# Nanobody mutations against a ribonuclease P protein

A phenylalanine sits on a strand of the target, the ribonuclease P protein component from Hyphomicrobiales, offering an aromatic ring on a protein rich in lysine and arginine. The binder is a nanobody, and each design mutates the running best. Structures and effects on binding all come from computation, with nothing measured in the laboratory.

Target sequence: MERLLRRRDFLSAAKGRFVPQAGVLLQGRDRADDAPPRVGFTCTKKLGNAVARNRIRRRIKEAARLVMADVARPGFDYVLIGREASKTRAFEALKKDIISAVSKLHATPGVGDTRTKR

Starting nanobody: QVQLVESGGGPVEAGGSLRLSCAASGRTFSINLMAWFRQAPGKEREFLSVLFPDFDFPSIADSVKGRFTMSRDPAKITVYLQMNGLKPEDTAVYYCAAGRYDDGVISNIESDFSDWGQGTQVTVSS

Structure prediction before any mutation:
């Protein structure tokens, strides 16, 4: 799983679709290519000091490392955004949140399948 | 049901600024997603910005990026749209919208939002 690292790519993903979960917020964007999926991680300054934010990011990164290969699709950029609950949510629940968010993103045909060409 | 009241619209000269407000009241526990849309005469409603109440990360439409900023009062269920560098093409009715995001995929379209304000007119003269 490749990493999404450039600010421009994070800004592009922010224009995609949103799937909130209790322990993480997912943004997903269709790049319209066949390149491998990419995943980025971010955490707002509101969630605490640098130590707290680094812990939240590490927990989300580790959960994603274990589950994203099962649910990610080629041609997509994903951003996983830490939330307050990310800090204390059980690690297994965090993994389920990620699986559920990505699965909902791809399995919601009424919302995702009627993509406009504007 | 949630009542949304927009304010702060009006006439403004090109290059000017306005700050719109939207206050939510009623059954506000039923919403956790607020957004701004606008509708120019003869056009479809256009998404402008969305902000989750528990985050400070607004999503801003490309058409107004760098000129418009969405924010929230942390003490209230009130959102703002700061509009700078206004142009005649920004003339529209501006709508506040509210919805709930814990049950689906948010694509920044009208159907994502269950409650709408009556709108506030912004008129930009050249």
């Amino acid at each position: 799983m490749e990493r999404l690292l450039r600010r421009r790519d994070f800004l592009s993903a922010a224009k995609g679709r949103f799937v909130p979960q209790a322990g993480v917020l997912l943004q997903g964007r269709d790049r319209a290519d066949d390149a491998p999926p990419r995943v980025g991680f971010t955490c707002t300054k509101k969630l605490g000091n640098a130590v707290a934010r680094n812990r939240i990011r590490r927990r989300i990164k580790e959960a994603a490392r274990l589950v994203m290969a099962d649910v990610a699709r080629p041609g997509f950029d994903y951003v996983l955004i830490g939330r307050e609950a990310s800090k204390t949510r059980a690690f297994e629940a965090l993994k389920k949140d990620i699986i559920s968010a990505v699965s909902k993103l791809h399995a919601t045909p009424g919302v995702g399948d009627t993509r406009t060409k504007r | 049901q949630v009542q949304l009241v927009e304010s702060g619209g009006g006439p403004v000269e090109a290059g000017g600024s306005l700050r719109l407000s939207c206050a939510a009241s009623g059954r506000t526990f039923s919403i956790n997603l607020m957004a701004w849309f606008r509708q120019a005469p003869g056009k479809e409603r256009e998404f402008l910005s969305v902000l989750f109440p528990d985050f400070d990360f607004p999503s801003i439409a490309d058409s107004v990026k760098g000129r418009f900023t969405m924010s929230r009062d942390p003490a209230k269920i009130t959102v703002y749209l700061q509009m700078n560098g206004l142009k005649p093409e920004d003339t529209a009715v501006y709508y506040c919208a509210a919805g709930r995001y814990d049950d689906g995929v948010i694509s920044n379209i009208e159907s994502d939002f269950s409650d709408w304000g009556q709108g506030t007119q912004v008129t930009v003269s050249s």

Numbering runs sequentially along each chain and follows no antibody scheme. The starting nanobody cannot be placed reliably on the target.

## Aspartate in place of Ser59

With aspartate in place of Ser59 in the binder's CDR2, predicted affinity falls. Adding negative charge against a basic target is not enough here, and without a reliable pose the reason stays open.

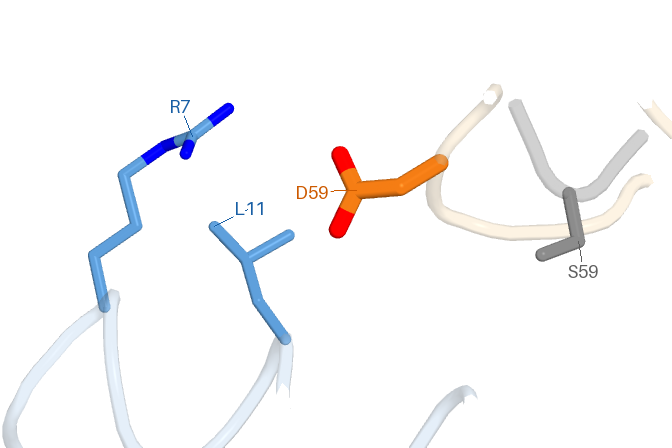
Aspartate (orange) in place of Ser59 (gray), with target Arg7 and Leu11 (blue) and the old binder laid onto the new pose. These views use one predicted model apiece and draw its polar contacts as dashes; only those that persist from model to model count as bonds in the text.

## Proline in place of Phe52, isoleucine in place of Phe55 and Val105

This design puts proline in place of Phe52 and isoleucine in place of both Phe55 and Val105, and predicted affinity falls. CDR2 loses its rings at those positions while CDR3 gains a little bulk, but no dependable contacts show which matters.

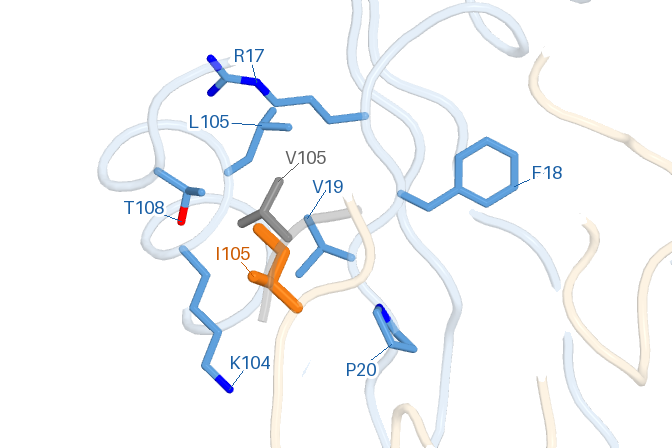
Isoleucine in place of Val105, with target Arg17, Phe18, Val19 and Lys104.

## Tryptophan in place of Phe52, leucine in place of Ser59, arginine in place of Ser107

Tryptophan in place of Phe52, leucine in place of Ser59 and arginine in place of Ser107 together lower predicted affinity. Each enlarges a side chain, though the uncertain placement makes crowding only a guess.

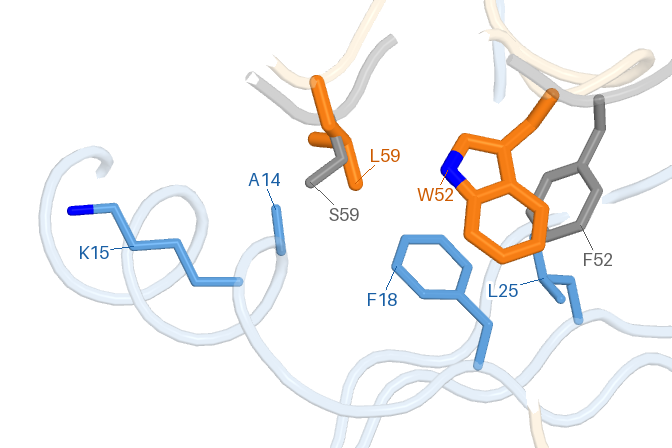
Leucine in place of Ser59 and tryptophan in place of Phe52, with target Ala14, Lys15, Phe18 and Leu25.

## Proline in place of Ser107

When CDR3 takes proline in place of Ser107, predicted affinity falls. Proline restricts the backbone and removes its amide hydrogen, which this loop may tolerate poorly, although no trustworthy pose confirms that.

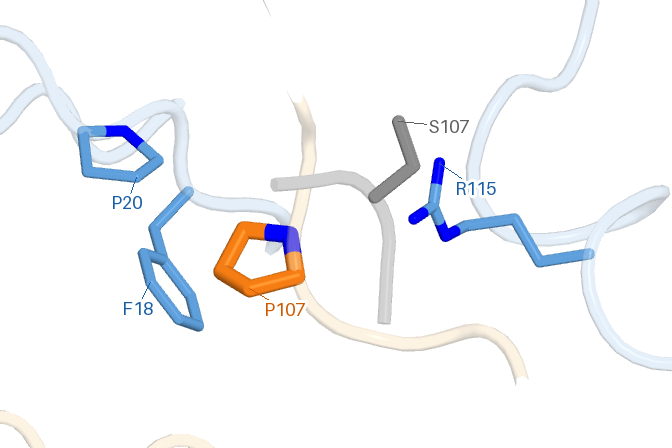
Proline in place of Ser107, with target Phe18, Pro20 and Arg115 and the old binder laid onto the new pose.

## Asparagine in place of Asp54

Asparagine in place of Asp54 makes predicted affinity fall. The mutation keeps the shape and removes the charge, suggesting that an acid at this CDR2 position suits the basic target. The pose remains unresolved.

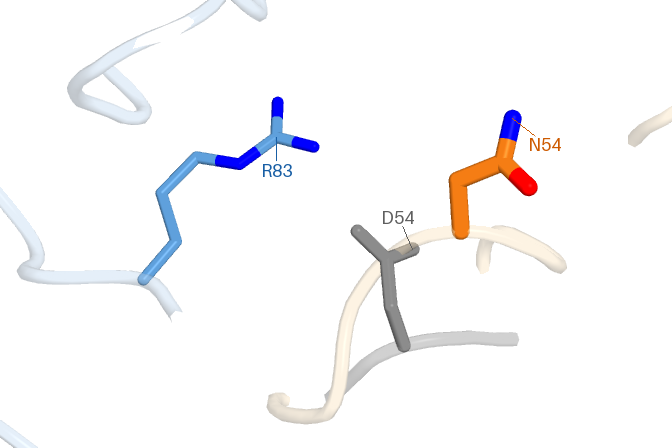
Asparagine in place of Asp54, with target Arg83.

## Leucine in place of Phe52, proline in place of Asp54, arginine in place of Asp56

With leucine in place of Phe52, proline in place of Asp54 and arginine in place of Asp56, predicted affinity falls. CDR2 becomes more positive and probably stiffer, but no reliable contacts separate those effects from the loss of the ring.

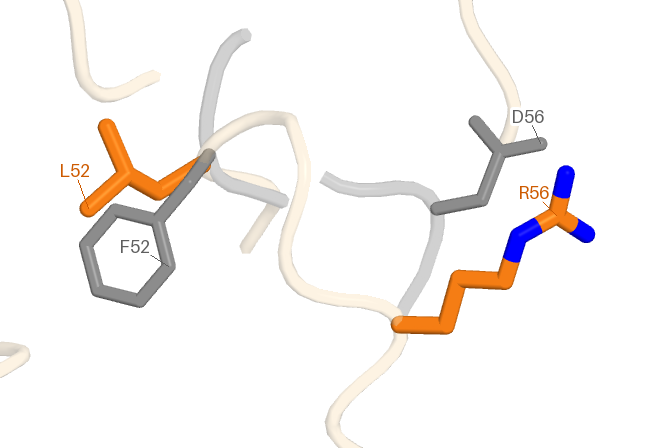
Arginine in place of Asp56 and leucine in place of Phe52, with the old binder laid onto the new pose and no target residue near enough to draw.

## Tyrosine in place of Phe55, tryptophan in place of Gly104, methionine in place of Val105

Here the binder carries tyrosine in place of Phe55, tryptophan in place of Gly104 and methionine in place of Val105, and predicted affinity falls. Trading glycine for a bulky ring could hinder CDR3, but the complex is too uncertain to tell.

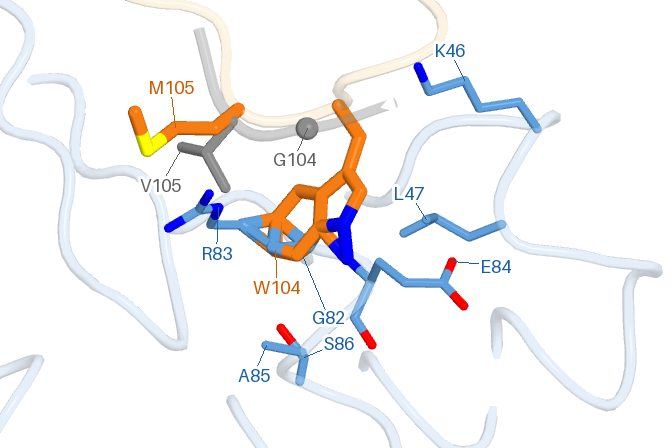
Methionine in place of Val105 and tryptophan in place of Gly104, with target Lys46, Leu47, Arg83 and Glu84 and the old binder laid onto the new pose.

## Lysine in place of Gly104, valine in place of Ile106, glycine in place of Ser107

Combining lysine in place of Gly104, valine in place of Ile106 and glycine in place of Ser107 brings a fall in predicted affinity. CDR3 changes in charge and flexibility at once, with no settled pose to explain the result.

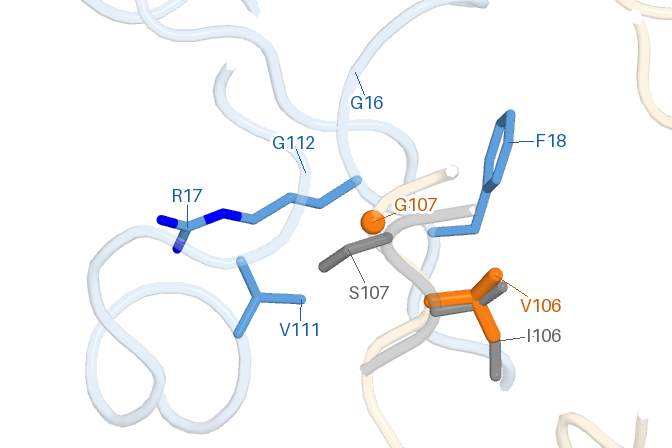
Valine in place of Ile106 and glycine in place of Ser107, with target Gly16, Arg17 and Phe18.

## Leucine in place of Phe52, serine in place of Gly104, valine in place of Ile106

Given leucine in place of Phe52, serine in place of Gly104 and valine in place of Ile106, predicted affinity falls. Smaller side chains at 52 and 106 offer less hydrophobic surface, a possible cause that the doubtful placement cannot confirm.

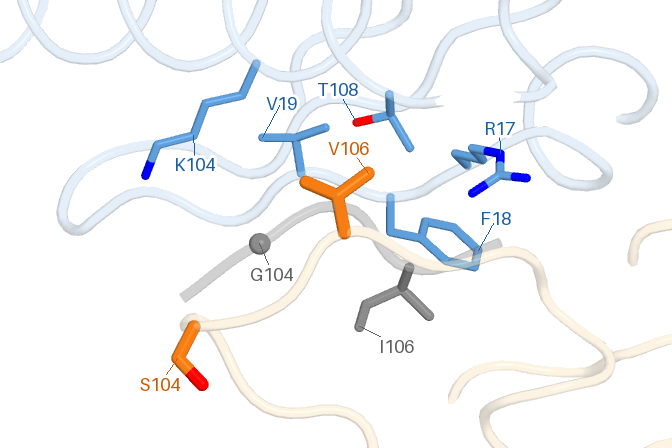
Valine in place of Ile106 and serine in place of Gly104, with target Arg17, Phe18, Val19 and Lys104.

## Asparagine in place of Ser107

Asparagine in place of Ser107 leaves predicted affinity about level. Another small polar residue seems acceptable where proline is not, but the pose stays undefined and the starting nanobody remains the running best.

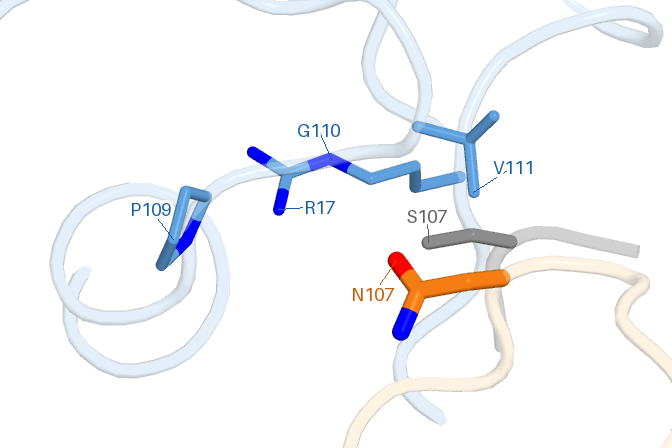
Asparagine in place of Ser107, with target Arg17, Pro109, Gly110 and Val111.

## Arginine in place of Tyr101

With arginine in place of Tyr101 in CDR3, predicted affinity rises, and this design becomes the running best. The nanobody can now be placed on the target, yet its Arg101 makes no consistent contact there. Direct contacts therefore do not explain the gain, which may come through the shape of the loop.

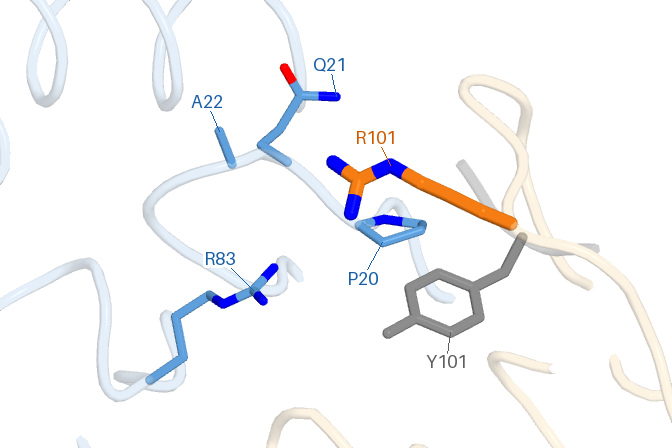
Arginine in place of Tyr101, with target Pro20, Gln21, Ala22 and Arg83.

## Leucine in place of Pro53

Leucine in place of Pro53 raises predicted affinity and is carried forward alongside Arg101. The proline has no lasting contact with the target, whereas the leucine's backbone hydrogen-bonds to target Lys46.

Elsewhere, binder Phe55 comes to rest against target Phe18 and Thr42, and binder Ser59 gains a hydrogen bond to the backbone of target Gly16. Binder Asp56, Asp62 and Val105 lose their packing against target Lys46, Lys15 and Leu105, respectively. Since the leucine interacts through its backbone, the benefit plausibly comes from releasing proline's constraint and letting CDR2 resettle.

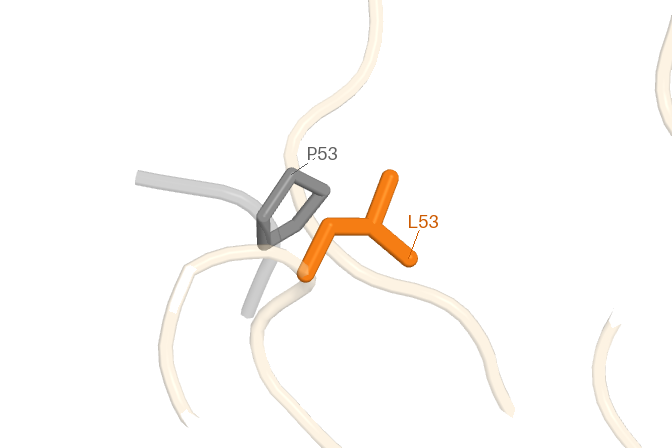
Leucine in place of Pro53, with no target residue near enough to draw.

## Asparagine in place of Phe55, leucine in place of Ile106, threonine in place of Ile109

This design has asparagine in place of Phe55, leucine in place of Ile106 and threonine in place of Ile109, and predicted affinity rises sharply. All three mutations join the running best.

Binder Phe55 lies across target Phe18, Leu25, Thr42 and Ile81, while the smaller asparagine keeps only Ile81. Binder Phe57 now settles against target Thr42, Cys43 and Ile81, suggesting that removing one ring makes room for its neighbor. The bond from binder Leu53 to target Lys46 disappears, so it seems dispensable.

In CDR3, Leu106 retains the isoleucine's packing and backbone pairing with target Phe18, and its backbone adds a hydrogen bond to target Arg17. Neither residue at binder position 109 steadily engages the target. Because the mutations arrive together, none can take the credit alone.

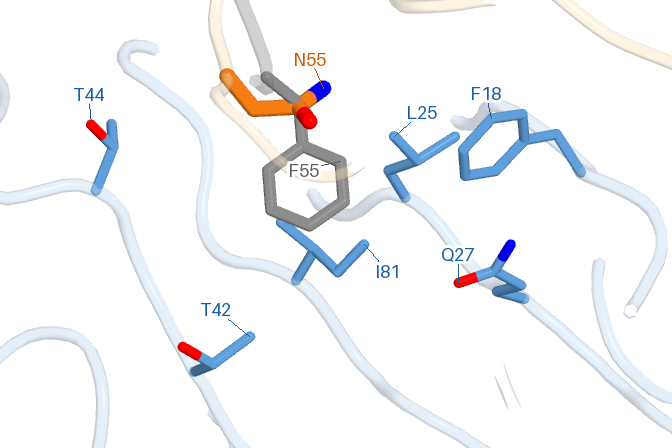
Asparagine in place of Phe55, with target Phe18, Leu25, Thr42 and Ile81.

## Leucine in place of Asp56

With leucine in place of Asp56, predicted affinity falls steeply, and the mutation is dropped. The aspartate hydrogen-bonds to target Thr44, which leucine, similar in size but nonpolar, only grazes.

Binder Phe57 also loses target Cys43, binder Ile60 loses its backbone pairing with target Ala14, and binder Arg101 loses the packing it has by now acquired against target Pro20. These scattered losses suggest that the aspartate helps seat the whole interface.

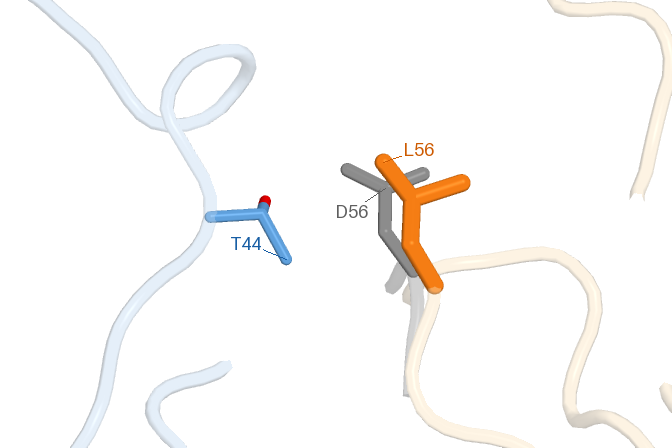
Leucine in place of Asp56, with target Thr44.

## Arginine in place of Asp56, lysine in place of Ser59, asparagine in place of Asp103

Arginine in place of Asp56, lysine in place of Ser59 and asparagine in place of Asp103 produce a large fall in predicted affinity. The nanobody no longer has a reliable placement, and the running best stands.

Before mutation, binder Asp56 bonds to target Thr44, and binder Ser59 bonds to the backbone of target Ala14 and Gly16 while touching Phe18. Binder Asp103 hydrogen-bonds to target Gln21 and forms a salt bridge with target Lys104. The mutations probably disrupt these pairings while adding positive charge against a basic surface, though their individual shares are unknown.

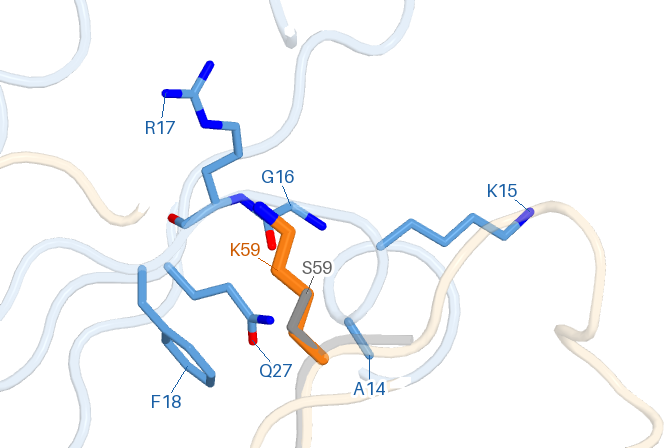
Lysine in place of Ser59, with target Ala14, Lys15, Gly16 and Phe18 and the variant laid onto the earlier design's pose.

## Leucine in place of Ile31

When CDR1 takes leucine in place of Ile31, predicted affinity is essentially unchanged. Neither side chain holds a contact with the target, which fits a neutral result. The mutation is not kept.

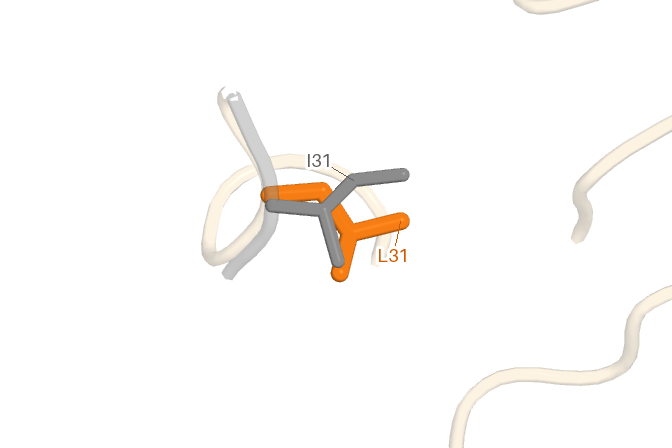
Leucine in place of Ile31, with no target residue near enough to draw.

## Leu53, Asn55, Arg101, Leu106 and Thr109 together

The best design overall carries leucine in place of Pro53, asparagine in place of Phe55, arginine in place of Tyr101, leucine in place of Ile106 and threonine in place of Ile109. Its predicted affinity is far above that of the start, and its interface is modelled with confidence.

Final sequence: QVQLVESGGGPVEAGGSLRLSCAASGRTFSINLMAWFRQAPGKEREFLSVLFLDNDFPSIADSVKGRFTMSRDPAKITVYLQMNGLKPEDTAVYYCAAGRRDDGVLSNTESDFSDWGQGTQVTVSS

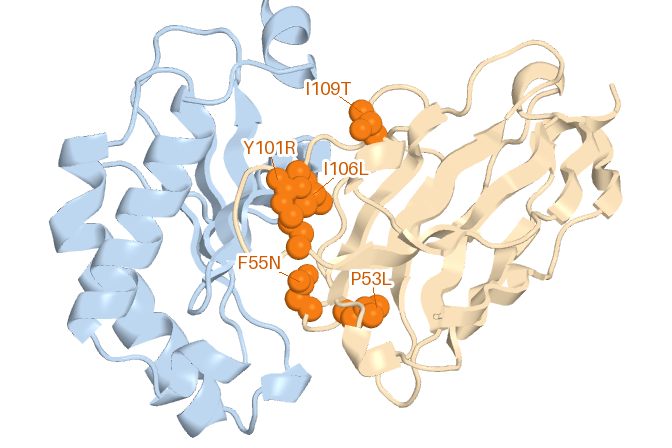
The whole final complex, with the target pale blue, the binder pale orange and side chains that differ from the start as orange spheres.

## What this target wants from a binder

The predictions favor hydrophobic cover around target Phe18, supplied by binder Val50, Phe52 and Leu106, with Phe52 also reaching target Pro20 and Leu25. Binder Val105 lies against target Arg17, Val19, Lys104 and Thr108. The patch around target Thr42 and Ile81 takes the aromatic ring of binder Phe57, apparently best with a smaller residue at 55. Backbone pairing joins binder Leu106 to target Phe18, and binder framework Ile60 to target Ala14.

Around that core, the predictions favor short polar side chains. Binder Ser59 meets the target backbone, and binder Asp54, Asp56 and Asp103 meet target Arg83, Thr44 and Lys104, respectively. Single mutations support keeping Ser59, Asp54 and especially Asp56, and the final salt bridge to target Arg83 may explain why asparagine at 54 fares worse. They also favor leucine over proline at 53 and arginine over tyrosine at 101.

The predictions argue against a hydrophobic residue at binder position 56, proline at 107 and, less certainly, added positive charge in CDR2. Replacing binder Phe52 or Gly104 always accompanies a fall in predicted affinity, though neither is tested alone. Net charge is a poor guide, since arginine helps at 101 and aspartate hurts at 59. What the predictions favor is an acid where the target offers it a specific partner.